The target was a flavodoxin domain-containing protein from Conexibacter, possibly a single domain of it, and the binder was an 80-residue minibinder.

Target sequence: MSHSILVAYASRNGSTREVAETVKRVLDAGGEPAAMRPVLEAKDLSGFRGVVLGGSIYRAALQQEAMLFLKRHHETLTQLPLAIFALGPIKNDPDEWARSRRQLDASLAELPGLRVRSIAVFGGVIVPHRLPHPMNQLPPSDNRDWSAIKAWAREARVALMQP

Starting design: SEEFERLFSKLSPHKKSKLEKIIRESPDIVTEKNAILAAKLLNNGADADELFKDVSAFSKSGMNSSALSVLLSIKLAESQ

A model of the two together, with the target as the first chain:
């Protein structure tokens, strides 16, 4: 089967991968068959009409592996439409959501000319038993809004297919 | 902010010095809100050297400012 969209993702605890899986299902259901690959395995973008990139916000920036994907494919992504999502905030605080979006925007500004058609920030996931002290003192939480993720995936599908 | 300056002014010289170091060395995660929470913790008796170590570990981990806010809020609630 030929795929129309590539969903490339960088994920350390699996939470971003699960969002990417949901995005793929929404794209498939909307008539845009999607391939899903980790960013380190996404070496050839030929044949796709659009790309979705997923990552997390670490150290006030988009995750390094996602940034390396953008750098590697920069010339192609100035011509191929791109939609981006990032997981970040773990509480419902408008200032933290605005900060996360600014951090994502600043990361993308390092690579001028990317054809970004849609951007979203979603809540992140804390798995404390996998974290060292003192981060392991955080409560477990899953702040992903699956309705918002699905709605965004539908919007991103439309945005990526525009001329 | 006025709230931060009020809380900061009450701190011992050692706690002031450590809080300044925390803010200087971890600016991406020590937002104004987190600085206020840290100042409250120090005024409630938290150990400044331990707080510095904890914030430094957060900074090195790459966790975001909202994760630090949650941790500091929990510690503050426990101190009251």

All structures here were modelled, and every gain or loss in binding is a computed estimate, with nothing measured.

The starting design met the target mainly through helix 4, helix 5 and the loop between them. Binder residues F58, M63, V70, L71 and I74 covered a nonpolar patch made of target I90, P134, M135, L138 and P139. Binder K60 and G62 hydrogen-bonded through their backbones to target R59, while binder N64, S65 and S66 bonded to target G88, I90 and E96. Farther out, binder K33 formed a salt bridge with target D93, and binder K75 a hydrogen bond with target Q137. This design served as the first lead.

## Mutant 1

F58->L/S66->L was predicted to diminish binding sharply. The mutant could not be placed reliably on the target, so only the old contacts offered clues. In helix 4, F58 had covered target P134, M135 and L138, and at the start of helix 5, S66 had hydrogen-bonded to target E96 and the I90 backbone. Leucine offers less surface than phenylalanine and lacks serine's hydroxyl, so either mutation could have been responsible.

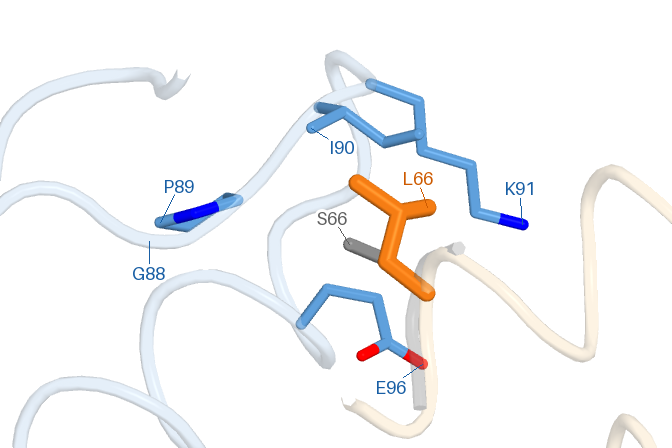
S66->L laid onto the earlier design's pose near target I90, K91 and E96, with the old side chain gray, the new one orange and target residues blue. Each close-up shows one of several predicted models, with close polar atoms joined by dashes; the text follows the consensus of the predictions, so the two can differ.

## Mutant 2

With T31->D/S65->N, predicted affinity decreased. Loop residue T31 had rested against target R99, but aspartate made no steady contact despite its complementary charge. N65, in helix 5, gave up serine's hydrogen bond to target E96 and only grazed R99. Binder S66 gained a bond to E96, but the K33 salt bridge and the bond from binder N64 to target G88 disappeared, suggesting that this polar edge had loosened.

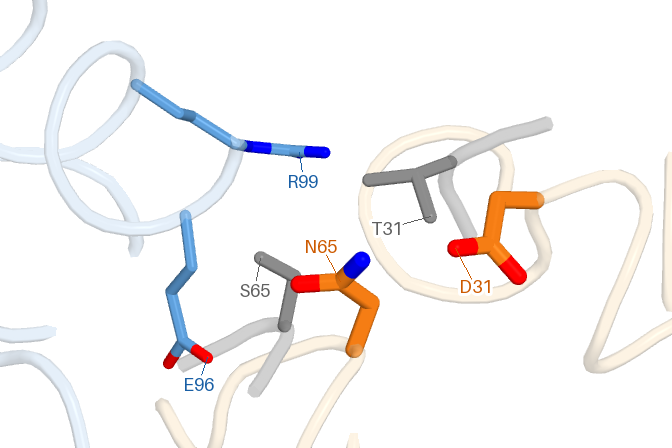
S65->N and T31->D beside target E96 and R99.

## Mutant 3

A57->S/V70->A ranked lower than the starting design. In helix 4, serine touched target P134 much as alanine had. In helix 5, V70 had fitted against target I90, L138 and P139, whereas alanine scarcely reached the first two and lost the third. Binder S66 also lost its backbone bond to target E96. An underfilled nonpolar patch seemed the likelier cause.

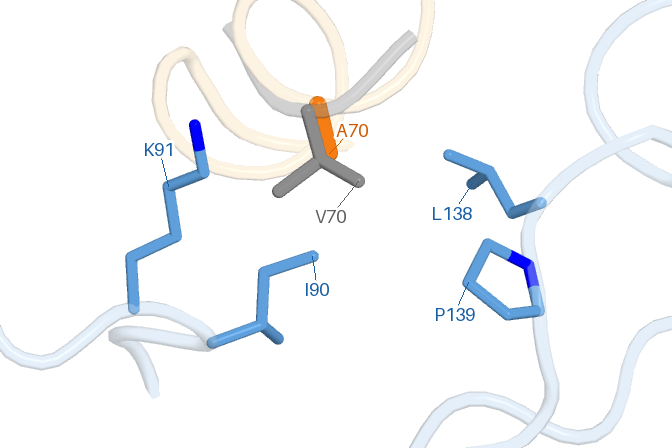
V70->A with target I90, K91, L138 and P139.

## Mutant 4

A67->K/L71->N was predicted to be very harmful, and no dependable bound arrangement emerged. Both positions lay in helix 5, where A67 had sat just within reach of target I90 and L138, and L71 had leaned on target P134. Burying a charge or an amide against such groups costs hydration with little in return, which may explain the result.

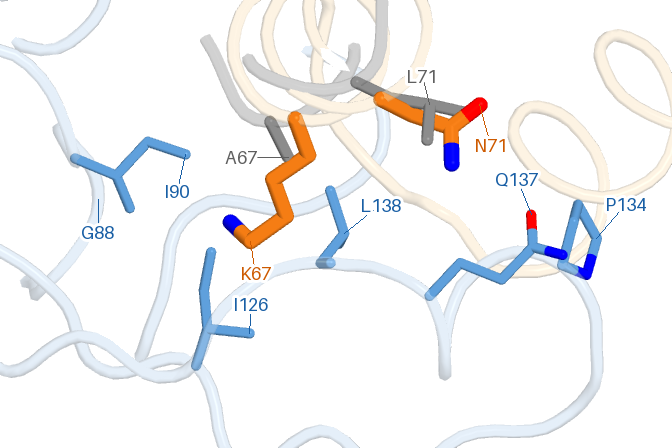
A67->K and L71->N near target I90, P134 and L138.

## Mutant 5

The G62->Y/S66->F mutant was predicted to bind more weakly. Tyrosine in the connecting loop reached target R12 and Y58 but lost glycine's backbone bond to target R59. F66 lay against target I90, K91 and E96 without serine's hydrogen bonds. The K33 salt bridge and the contact between binder V70 and target I90 also went. The added aromatic surface apparently did not repay these losses.

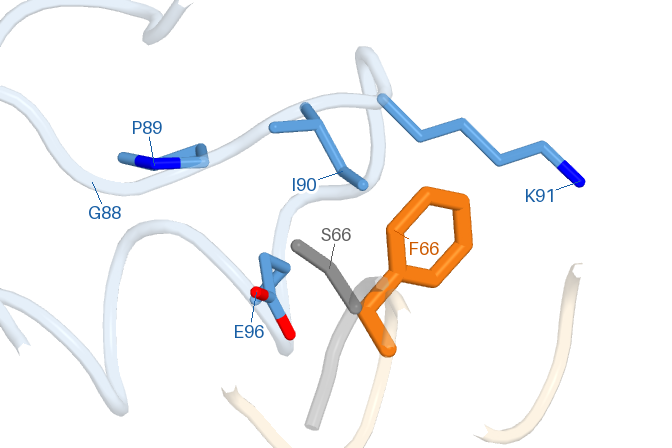
S66->F among target P89, I90, K91 and E96.

## Mutant 6

S59->L/K60->S was predicted to boost binding. At these helix 4 positions, the contacts changed little: L59 only brushed target R59, as serine had, and S60 kept the backbone bond to it. Binder D54 gained a hydrogen bond to target H133, while binder A57 and F58 drew away from target P134, and F58 from L138 too. These shifts did not clearly explain the gain, though leucine may have favored the helix. Both mutations entered the current lead.

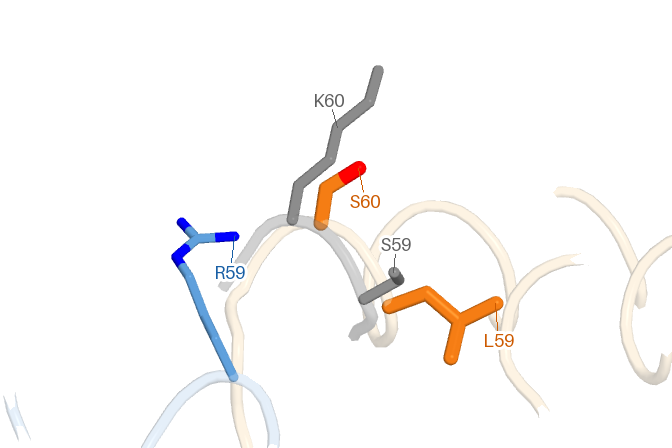
K60->S and S59->L next to target R59.

## Mutant 7

Predicted affinity decreased steeply for S66->Q/L71->M relative to the new lead. Glutamine kept serine's hydrogen bonds to the backbone of target I90 and K91 and touched more of that loop, but the backbone bond to target E96 was lost. M71 met target P134 as leucine had, while binder I74 lost target P139. The longer side chain at 66 may have displaced helix 5, although methionine could also have contributed.

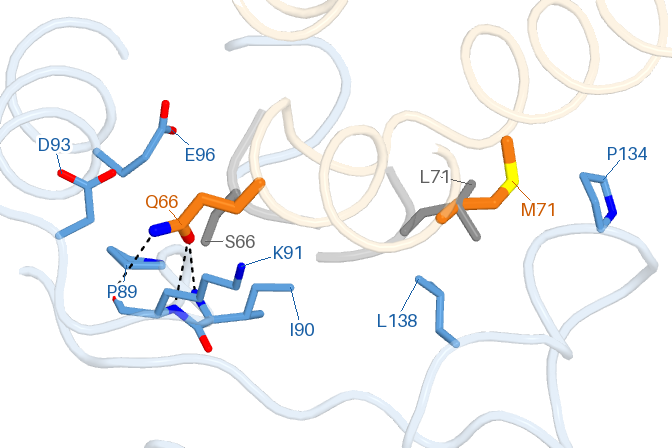
S66->Q and L71->M with target I90, K91, E96 and P134.

## Mutant 8

N64->Q/S69->F ranked higher than the current lead. In the loop, glutamine traded asparagine's hydrogen bond to the target G88 backbone for close contact with that residue. In helix 5, S69 had hardly reached target K91 and E96, whereas phenylalanine settled against K91, plausibly using the lysine's nonpolar stem. Binder K33 also gained a salt bridge to target D95. Both mutations were carried forward, with their separate shares unknown.

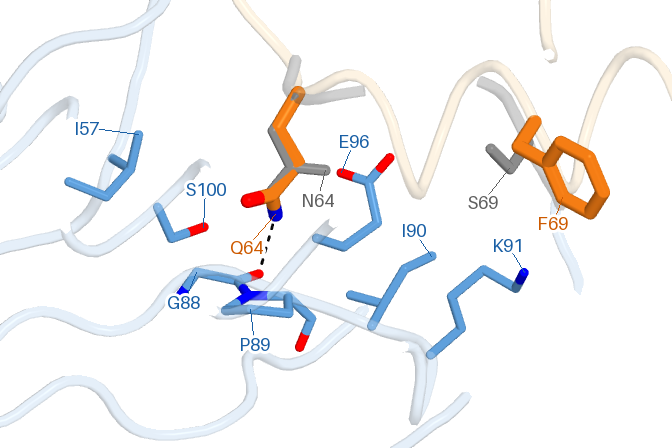
N64->Q and S69->F near target I57, G88, K91 and S100.

## Mutant 9

S60->K/L71->W was predicted to be helpful. The restored lysine kept the backbone bond to target R59. Tryptophan preserved leucine's contact with target P134 and added a hydrogen bond to target Q137, a pairing that suits a broad ring with an NH donor. Binder A57 and F58 also regained the contacts lost in mutant 6, though binder A67 drew away from target I90. Either mutation may have helped, and this became the current lead.

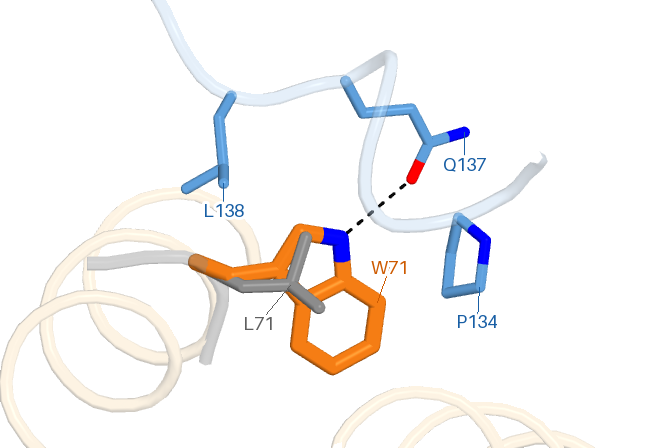
L71->W beside target P134, Q137 and L138.

## Mutant 10

For K60->L/M63->F, predicted affinity decreased. Leucine retained the backbone bond to target R59, as lysine and serine had. In the loop, M63 had nestled among target L131, M135 and L138, and phenylalanine kept those neighbors while adding target I126. The contacts did not account for the decline; a rigid ring may simply have fitted less comfortably than flexible methionine.

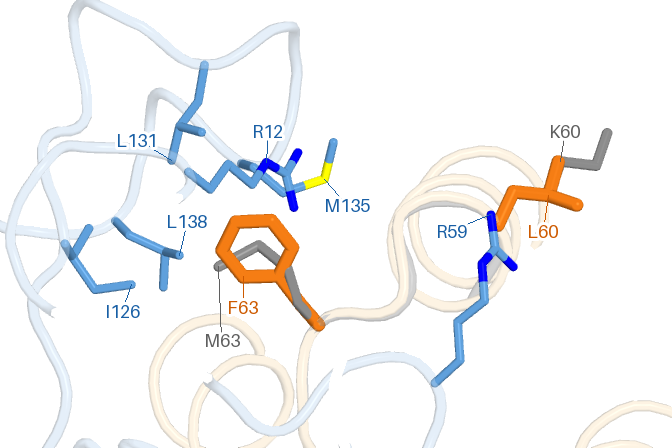
M63->F and K60->L with target R59, I126, L131, M135 and L138.

## Mutant 11

K33->R/G62->W ranked far lower than the current lead. In helix 3, lysine had formed salt bridges with target D93 and D95. Arginine paired with D93 and E96 instead and came close to the like charge of target R99. W62 kept the backbone bond to target R59 and added contact with target Y58 and L131. Charge repulsion was one possible cause; another was loop strain, since glycine can adopt backbone angles that other residues resist.

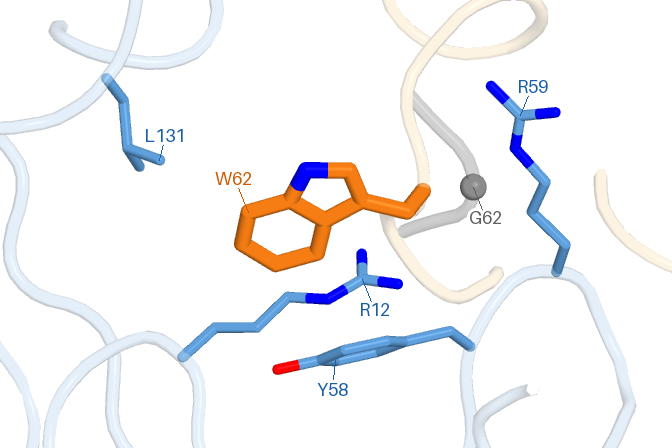
G62->W near target R12, Y58, R59 and L131.

## Mutant 12

The D54->Y/K75->E mutant was predicted to bind much more weakly. In helix 4, tyrosine kept aspartate's contact with target P134 and also lay against target H133, hydrogen-bonding to it. In helix 5, glutamate lost lysine's hydrogen bond to target Q137. Binder A57 shifted from target P134 to M135, which binder S61 no longer touched, and binder Q64 gained a bond to target Q103. The lost lysine bond and a reseated helix 4 may have outweighed the additions.

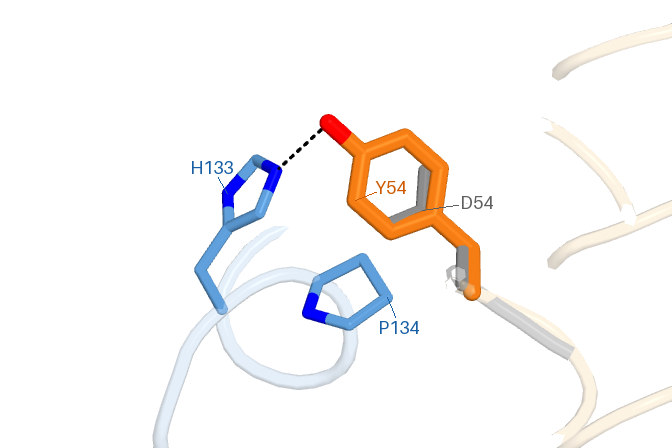
D54->Y beside target H133 and P134.

## Mutant 13

A67->L/I74->F was predicted to diminish binding greatly. Within helix 5, leucine reached target I90 and I126, going deeper than alanine, while F74 lost isoleucine's contact with target P139 and merely skimmed Q137. Binder S66 lost its bond to the target I90 backbone, and binder S61 and M63 lost target M135 and L138, respectively. This pattern suggested that the added bulk had wedged the surfaces apart.

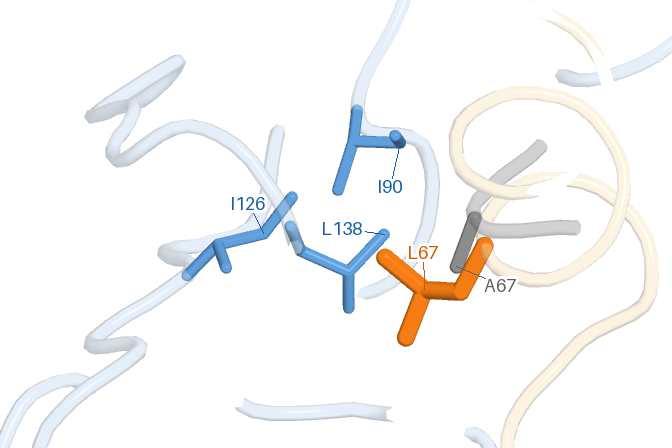
A67->L among target I90, I126 and L138.

## Mutant 14

G62->Y/Q64->S was predicted to be strongly harmful. Tyrosine touched target R12, Y58 and R59 but again lacked the backbone bond to R59. In the current lead, Q64 lay against target I57 and G88 and hydrogen-bonded to target S100; serine, apparently too short, kept only a faint touch on G88. Binder M63 also lost target L138. Every aromatic tried at 62 had now accompanied a decline, though always alongside another mutation.

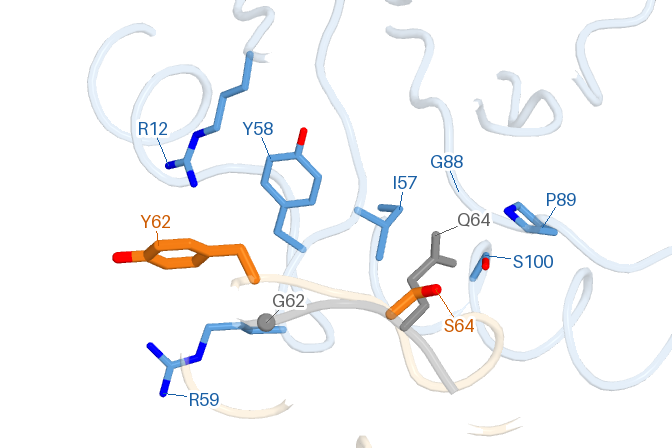
Q64->S and G62->Y with target R12, I57, Y58, R59, G88 and S100.

## Mutant 15

T31->S/A57->V ranked lower than the current lead. Without threonine's methyl group, S31 made only glancing contact with target R99 and E96. Valine still met target P134, but binder M63 lost target L138. As in mutant 2, replacing T31 weakened the contact with R99, which may have mattered; valine's poorer fit to a helix was another possibility.

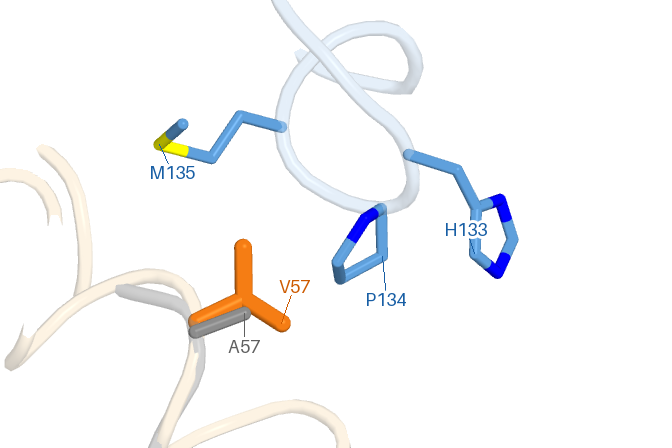
A57->V near target H133, P134 and M135.

## Mutant 16

With F58->N/M63->F, predicted affinity decreased drastically, and the modelling found no convincing complex. F58 and M63 had jointly covered target L131, P134, M135 and L138. Because F63 had still allowed a bound arrangement in mutant 10, the larger loss probably reflected the small, polar asparagine replacing the ring at 58.

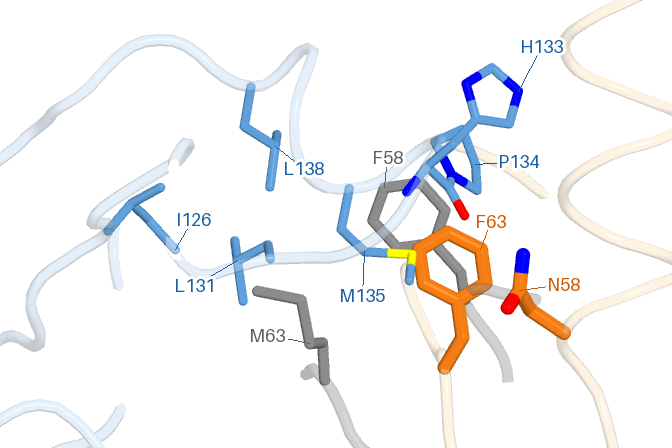
M63->F and F58->N laid onto the earlier design's pose near target L131, P134, M135 and L138.

## The final design

Mutant 9 was the best design overall. It ranked far higher than the start, and its interface was predicted with confidence. It carried S59->L/N64->Q/S69->F/L71->W, with position 60 back to lysine.

Final sequence: SEEFERLFSKLSPHKKSKLEKIIRESPDIVTEKNAILAAKLLNNGADADELFKDVSAFLKSGMQSSALFVWLSIKLAESQ

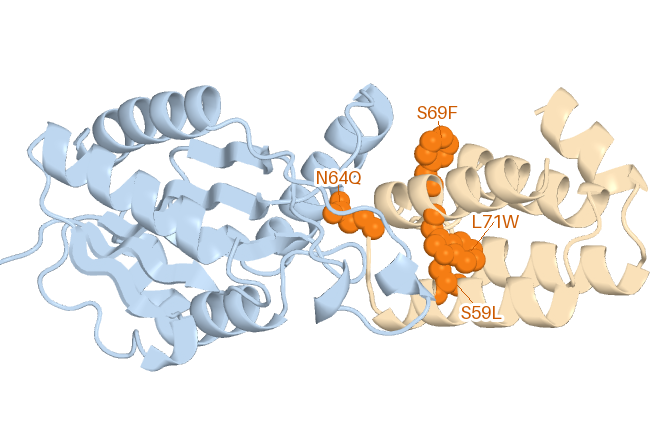
The whole final complex, with the target pale blue, the binder pale orange and the side chains that differ from the start as orange spheres.

## What the target wanted

Since mutations came in pairs, preferences at single positions remained inferences. The predictions favored well-fitted nonpolar cover over target L131, P134, M135, L138 and P139. On the binder, that meant an aromatic F58, a flexible M63, branched V70 and I74, and a W71 that could also bond to target Q137.

In and after the connecting loop, they favored glycine at 62 for a backbone bond to target R59, a long polar Q64 reaching target S100, serines at 65 and 66 bonding to target E96 and the I90 backbone, and small alanines at 67 and, in helix 4, at 57. At the rim, the binder's T31 met target R99, its F69 covered K91, its K33 paired with D93 and D95, and its K75 bonded to Q137.

The predictions disfavored shrinking F58 or V70, putting polar groups into the nonpolar patch, reversing the charge at 75, and adding bulk at 62, 66 or 67. Extra contacts often came with lower predicted affinity, especially when existing hydrogen bonds or close fits were given up.